# Nanobody substitutions against the RimM PRC barrel domain

The target is the PRC barrel domain of ribosome maturation factor RimM from Dehalococcoides mccartyi.

Target sequence: KGVYYDFQLIGLEVTDLSGNRIGQIKEILHMPSNDIYVSSYGAKEALIPAVKDVVKEINLQKGQVIIDPIPGL

Starting nanobody, numbered sequentially along its chain: EVQLVESGGGLVQAGGSLRLSCAASGFTGRIDLMTWYRQAPGKEREWVAAITRDGIPFYADSVKGRFTISRDNSKNTVYLQMNSLKPEDTAVYYCNVVTLSREGKGKEYWGQGTQVTVSS

All structures and outcomes here are computed predictions, and none comes from a measurement.

## G106M

The first candidate, G106M in the binder's CDR3, ranks lower than the starting design. Glycine only grazes target L29 and M31, while methionine packs against both, but binder L100 loses its own contact with target L29. The long side chain may be competing with that neighbour for space.

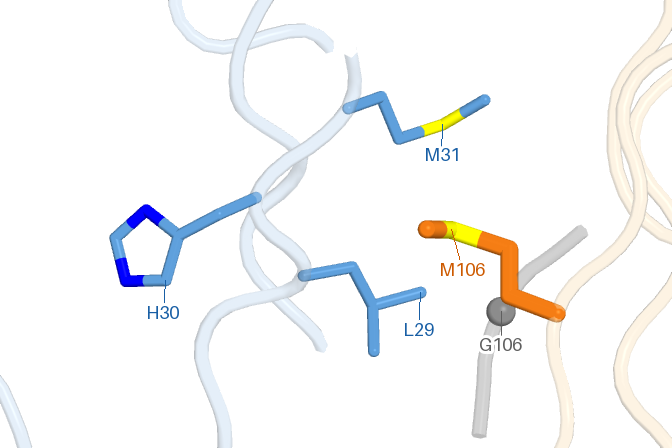
G106M beside target L29, H30 and M31, with the old residue in gray, the new side chain in orange and the target in blue. Here and below, any dashes link polar atoms that lie close in one sampled model; the discussion ignores those that don't recur across predictions.

## D32V, R53H and F58V

Combining D32V in CDR1 with R53H and F58V in CDR2 is predicted to weaken binding. Binder F58 spans target I48, P49, V54 and P69, whereas valine reaches only P49 and V54. Binder position 32 stays on target L47, and position 53 loses only a marginal contact with target E45. The missing aromatic ring is a plausible cause, though it is not isolated.

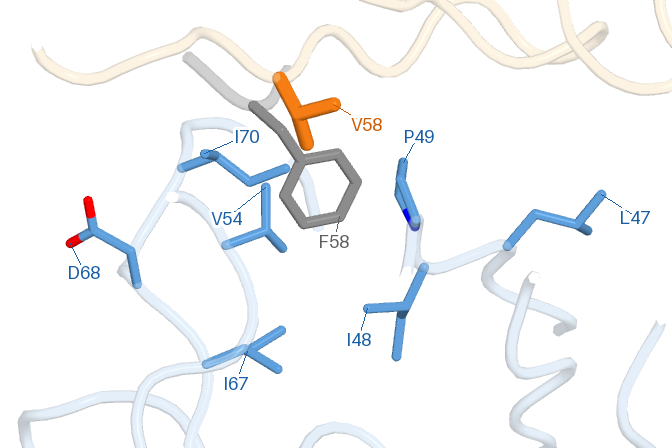
F58V among target residues including I48, P49 and V54.

## P57A

P57A in CDR2 brings a predicted gain and becomes the incumbent. Proline packs against target I70, while alanine forms a backbone-to-backbone hydrogen bond with it. Proline has no amide hydrogen to donate, so the benefit probably comes from freeing the main chain to pair with this target loop.

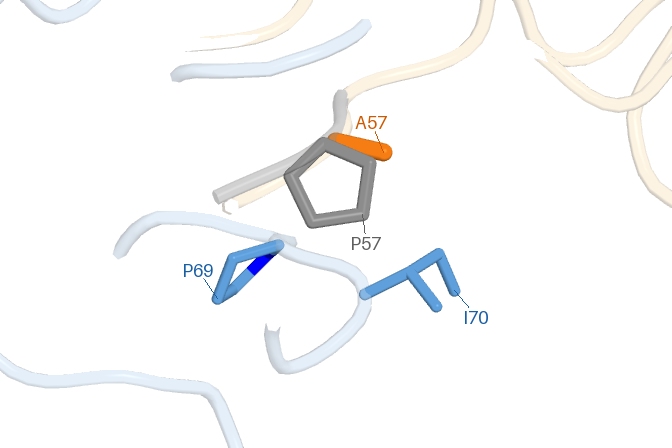
P57A next to target P69 and I70.

## R53L

R53L leaves predicted binding about the same and is not kept. The CDR2 arginine only brushes target E45, and leucine finds no lasting contact, suggesting that this charge contributes little.

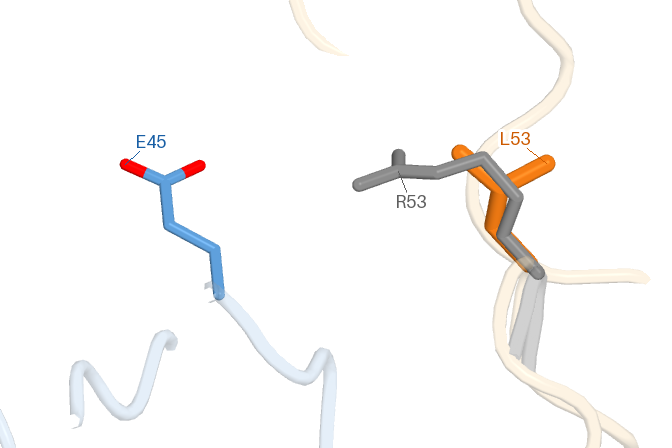
R53L with target E45.

## L33V, G106Y and E108R

A large predicted loss follows L33V, G106Y and E108R. The nanobody docks differently, with its position 33 moving from target I36 and L47 to M31 and P32. Binder Y106 takes over target I36, L47 and P49, and position 108 trades a hydrogen bond to target S33 for salt bridges with E27 and E45. These attractive contacts apparently cannot make up for the displaced interface.

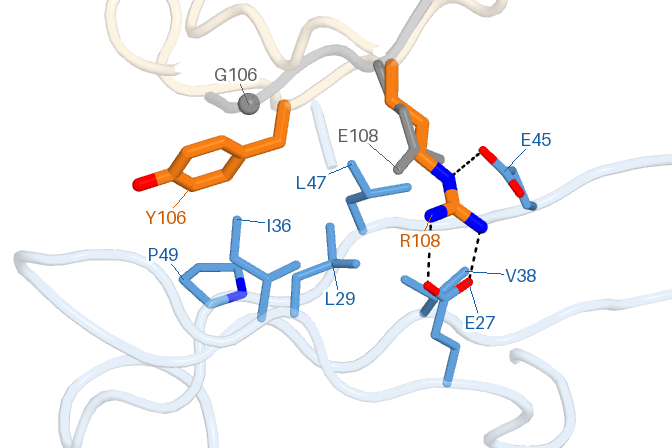
E108R and G106Y near target E27, I36, E45 and L47, with the old binder laid onto the new pose.

## D54S

With D54S in CDR2, the candidate ranks level with the incumbent, which stays. Aspartate sits at the fringe of target K44 and E45, and serine makes no consistent contact, so little seems to be at stake.

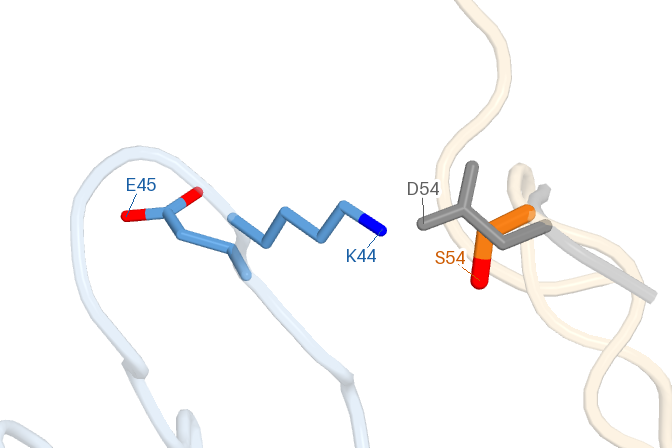
D54S with target K44 and E45.

## L33F

L33F in CDR1 is predicted to diminish binding. Phenylalanine keeps leucine's contacts with target I36 and L47 and adds P49, while binder T52 gains target L47. However, binder F58 loses target I67, and binder E108 loses its packing against target M31. The larger ring may disturb the fit elsewhere.

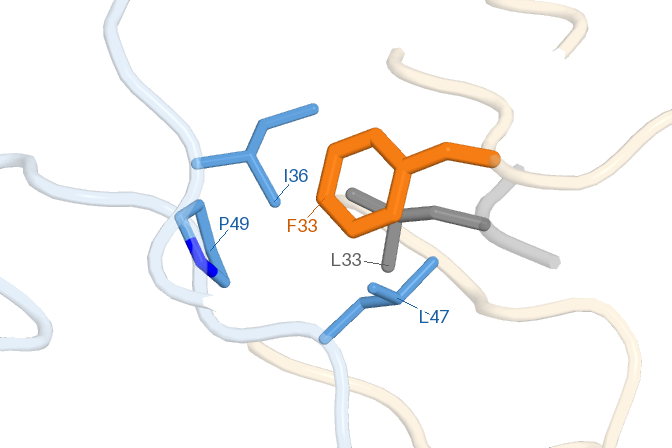
L33F against target I36, L47 and P49.

## D32E, F58I and L100F

The candidate carrying D32E, F58I and L100F ranks far lower. Binder E32 still meets target L47, but the broad packing of binder F58 shrinks to a glancing contact with target P49. In CDR3, F100 keeps target L29 and loses V38. Poorer hydrophobic coverage probably underlies the loss, although the share of each substitution is unknown.

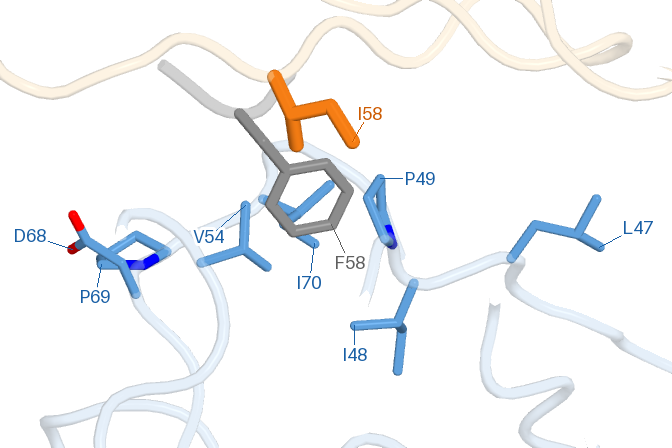
F58I among target residues including I48, P49, V54 and P69.

## I56M, L100R and G104R

Together, I56M, L100R and G104R are predicted to strengthen binding, and all pass into the incumbent. In CDR2, M56 packs against target I22 and P69, where isoleucine only skims the surface. Binder R100 retains leucine's contacts with target L29 and V38, adds packing against E45 and L47, and forms salt bridges with E27 and E45.

Arginine appears to suit this patch because its hydrocarbon stem can cover nonpolar residues while its charged tip reaches the acids. Binder position 104 remains marginal beside target E27 and L29. The contacts point to binder M56 and R100, but neither is tested alone.

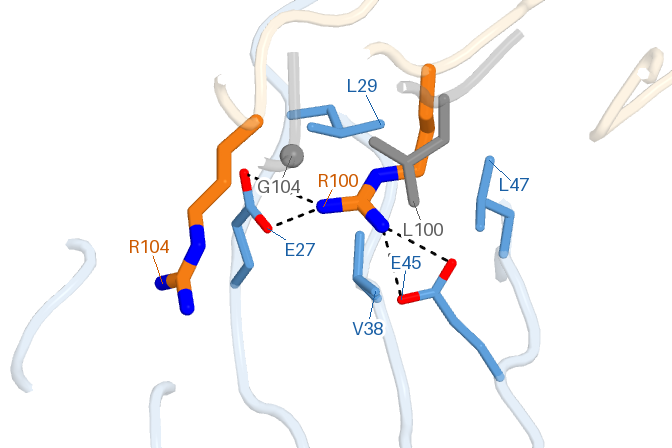
L100R and G104R with target E27, L29, V38, E45 and L47.

## R30P

R30P in CDR1 makes no clear difference to the ranking and is left behind. A faint contact with target E45 disappears and binder L33 picks up target P49, with no apparent net effect.

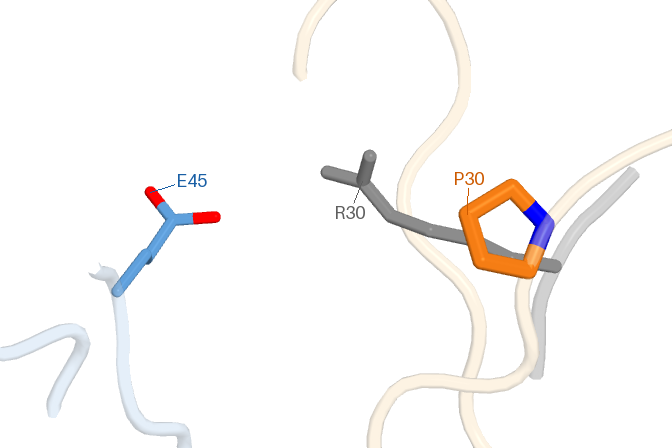
R30P with target E45.

## E103Y

Predicted binding is essentially unchanged by E103Y, so the incumbent stands. Neither glutamate nor tyrosine at this CDR3 position holds a contact with the target.

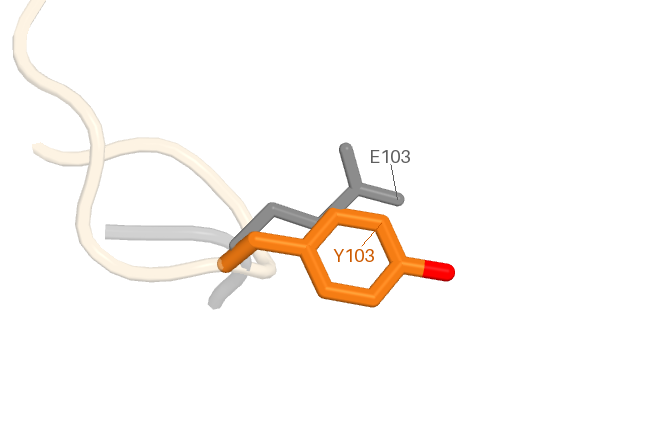
E103Y, with no target residue near enough to draw.

## L33I, V98E and E108T

L33I, V98E and E108T are predicted to weaken binding sharply. Binder I33 preserves the contacts with target I36 and L47. Binder position 98 leaves target I36 for M31 and P32 and hydrogen-bonds to S33, while binder position 108 and framework Y37 lose their bonds to that serine. Placing a charge at a nonpolar site and disrupting the existing bonds may both be costly.

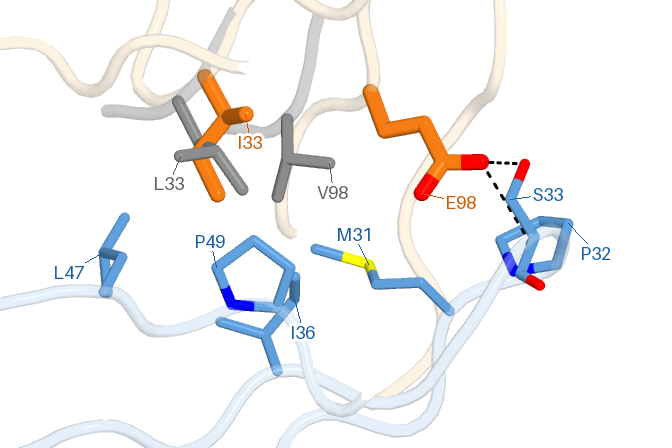
V98E and L33I near target M31, P32, S33, I36 and L47.

## G55L, E103Y and G106A

The combination of G55L, E103Y and G106A is predicted to boost binding and becomes the incumbent. Both glycines have only slight contact with the target. In their place, binder L55 packs against target G72 and L73 and makes a backbone hydrogen bond with G72, while binder A106 rests on target L29 and M31. Binder R100 stops packing against target E45 but keeps the salt bridge.

Binder Y103 still has no stable contact and is neutral alone, so the gain probably comes from one or both glycine replacements. Alanine reaches the same target residues as the unfavorable G106M, perhaps with less crowding, although the surrounding binder sequence now differs too.

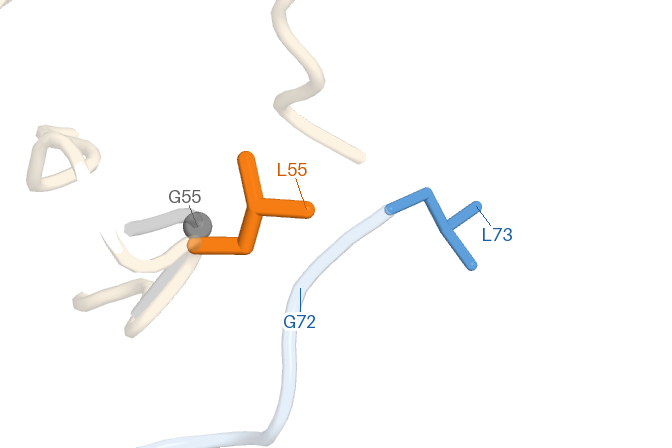
G55L beside target G72 and L73.

## R100G, A106N and E108R

Changing CDR3 with R100G, A106N and E108R gives a large predicted loss. The candidate has no reliable placement, so its new contacts cannot be read. Glycine necessarily removes the side chain bridging to target E27 and E45. The other substitutions put a polar group where alanine meets target L29 and M31 and reverse the charge that faces target S33.

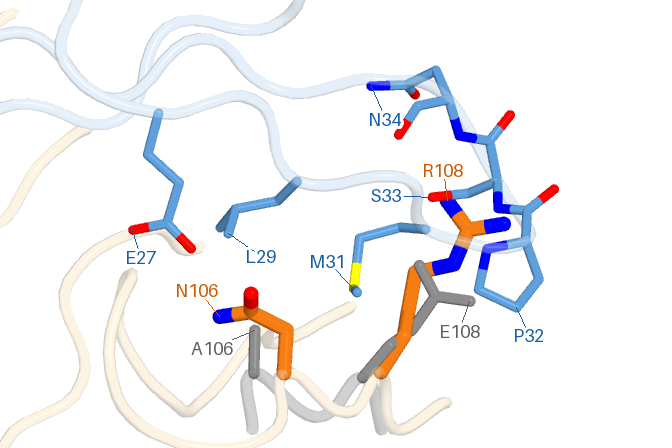
E108R and A106N laid onto the earlier design's pose, near target L29, M31 and S33.

## A57Y, V98F and A106I

A57Y, V98F and A106I rank far lower than the incumbent. Binder Y57 keeps the backbone bond to target I70 and adds packing along I70, P71 and G72. Binder F98 meets target M31 and I36 as valine does, and binder I106 keeps target L29 but swaps M31 for L47. Meanwhile, binder L33, L55 and F58 lose packing against target I36, G72 and I48 respectively, suggesting that the combined bulk prevents close seating.

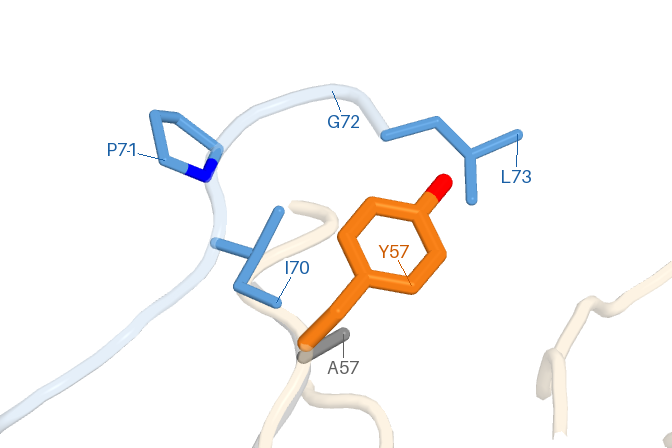
A57Y along target I70, P71, G72 and L73.

## M56I, A57P and K107N

Binding is predicted to diminish with M56I, A57P and K107N. The CDR2 reversions give up packing against target I22 and P69 and the backbone bond to I70, and binder L55 also loses its bond to target G72. Binder position 107 stays peripheral to target M31. The result is consistent with a role for CDR2 backbone pairing, without isolating it.

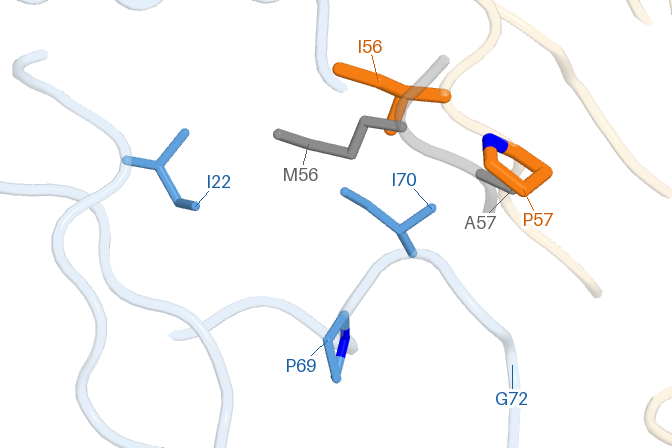
M56I and A57P with target I22, P69, I70 and G72.

## L33M, A57L and F58I

L33M, A57L and F58I produce a steep predicted loss. Binder M33 adds target P49, and binder L57 keeps its backbone bond while reaching target G72. Binder I58, however, retains only target P49 and V54 from the ring's wide footprint. Binder M56 also loses target I22, and binder R100 its salt bridge with target E27, so the damage appears to spread beyond the substituted sites.

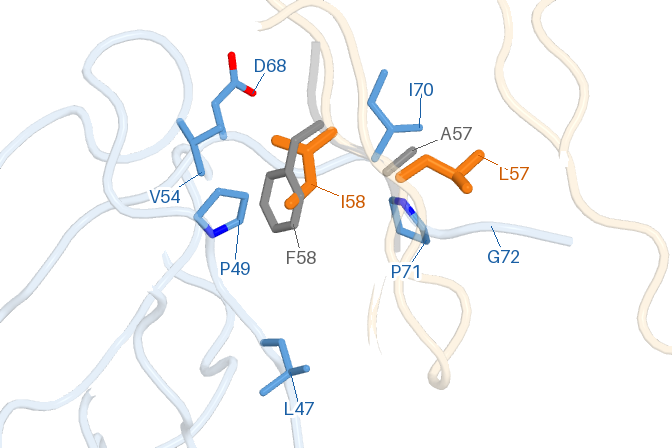
F58I and A57L near target P49, V54, I70 and G72.

## M56W, A57H and F58L

With M56W, A57H and F58L, the candidate ranks much lower. Binder W56 extends methionine's contacts to target A46, I48 and I67, and binder H57 preserves the backbone bond. Binder L58 loses target I48, I67 and D68, and binder L33 loses target L47. As in the candidates with tyrosine or leucine there, binder position 57 now packs against target G72 while binder L55 ceases to, hinting at competition between them.

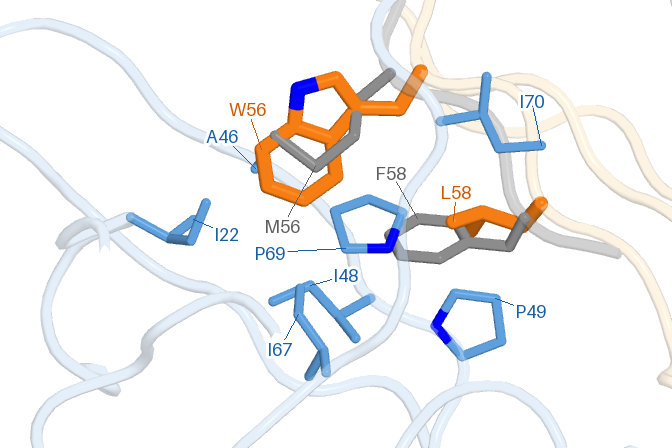
F58L and M56W among target I22, A46, I48, P49, I67 and P69.

## F58K, R100A and E108L

F58K, R100A and E108L are predicted to weaken binding greatly. The docking is too uncertain to assign new contacts. The candidate gives up the ring over target P49 and V54, the arginine facing target E27 and E45, and the glutamate bonded to target S33, and any of these could contribute.

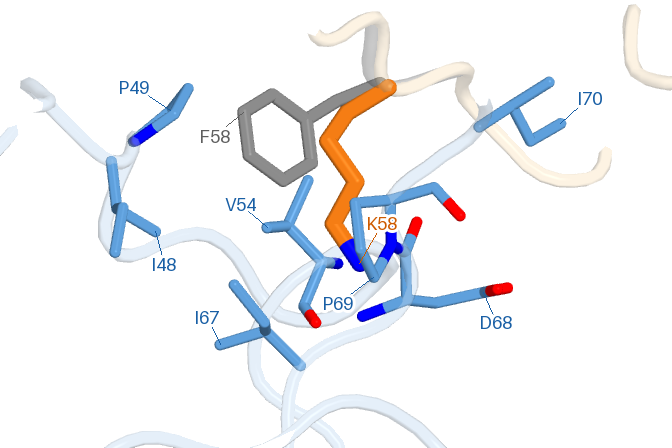
F58K laid onto the earlier design's pose, near target I48, P49, V54 and P69.

## The resulting design and what the target favors

The best design overall carries G55L, I56M, P57A, L100R, E103Y, G104R and G106A. It ranks far higher than the start, and its interface is predicted with confidence.

Final sequence: EVQLVESGGGLVQAGGSLRLSCAASGFTGRIDLMTWYRQAPGKEREWVAAITRDLMAFYADSVKGRFTISRDNSKNTVYLQMNSLKPEDTAVYYCNVVTRSRYRKAKEYWGQGTQVTVSS

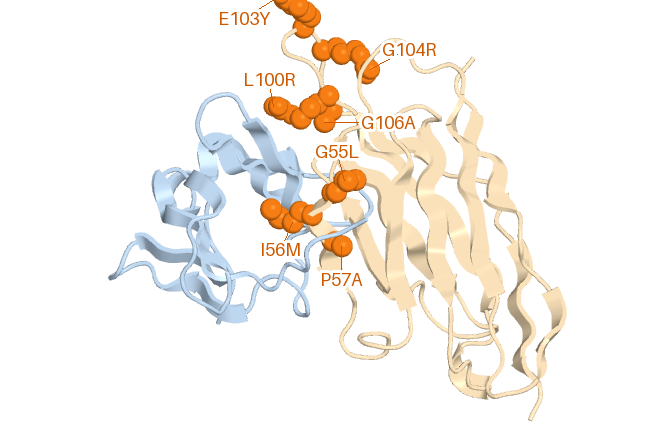
The final complex, with the target in pale blue, the binder in pale orange and side chains that differ from the start as orange spheres.

In CDR2, the predictions favor a backbone free to pair with target I70 and G72, with a small residue such as alanine at binder position 57 and nonpolar side chains at 55 and 56 reaching target L73, I22 and P69. They also favor keeping binder F58 over the hydrophobic patch around target I48, P49 and V54. Every candidate that replaces it ranks lower, though always with other substitutions present.

In the other loops, the favored binder has arginine at 100 for the mixed acidic and nonpolar patch, modest hydrophobic residues at 33, 98 and 106, and glutamate at 108 facing target S33. The framework contacts are untested by substitution: binder Y37 and W110 meet target S33, binder W47 covers target P49, V51 and V54, and binder D61 and K64 form salt bridges with target K56 and D68 respectively.

Binder positions 30, 53, 54 and 103 tolerate the single substitutions tried, without benefit. The predictions argue against proline at 57 and phenylalanine at 33 and, less directly, against a charge at 98 or extra bulk at 57 and 106. On this target, larger side chains often gain contacts while others are lost, and the predictions favor additions that leave the existing fit largely intact.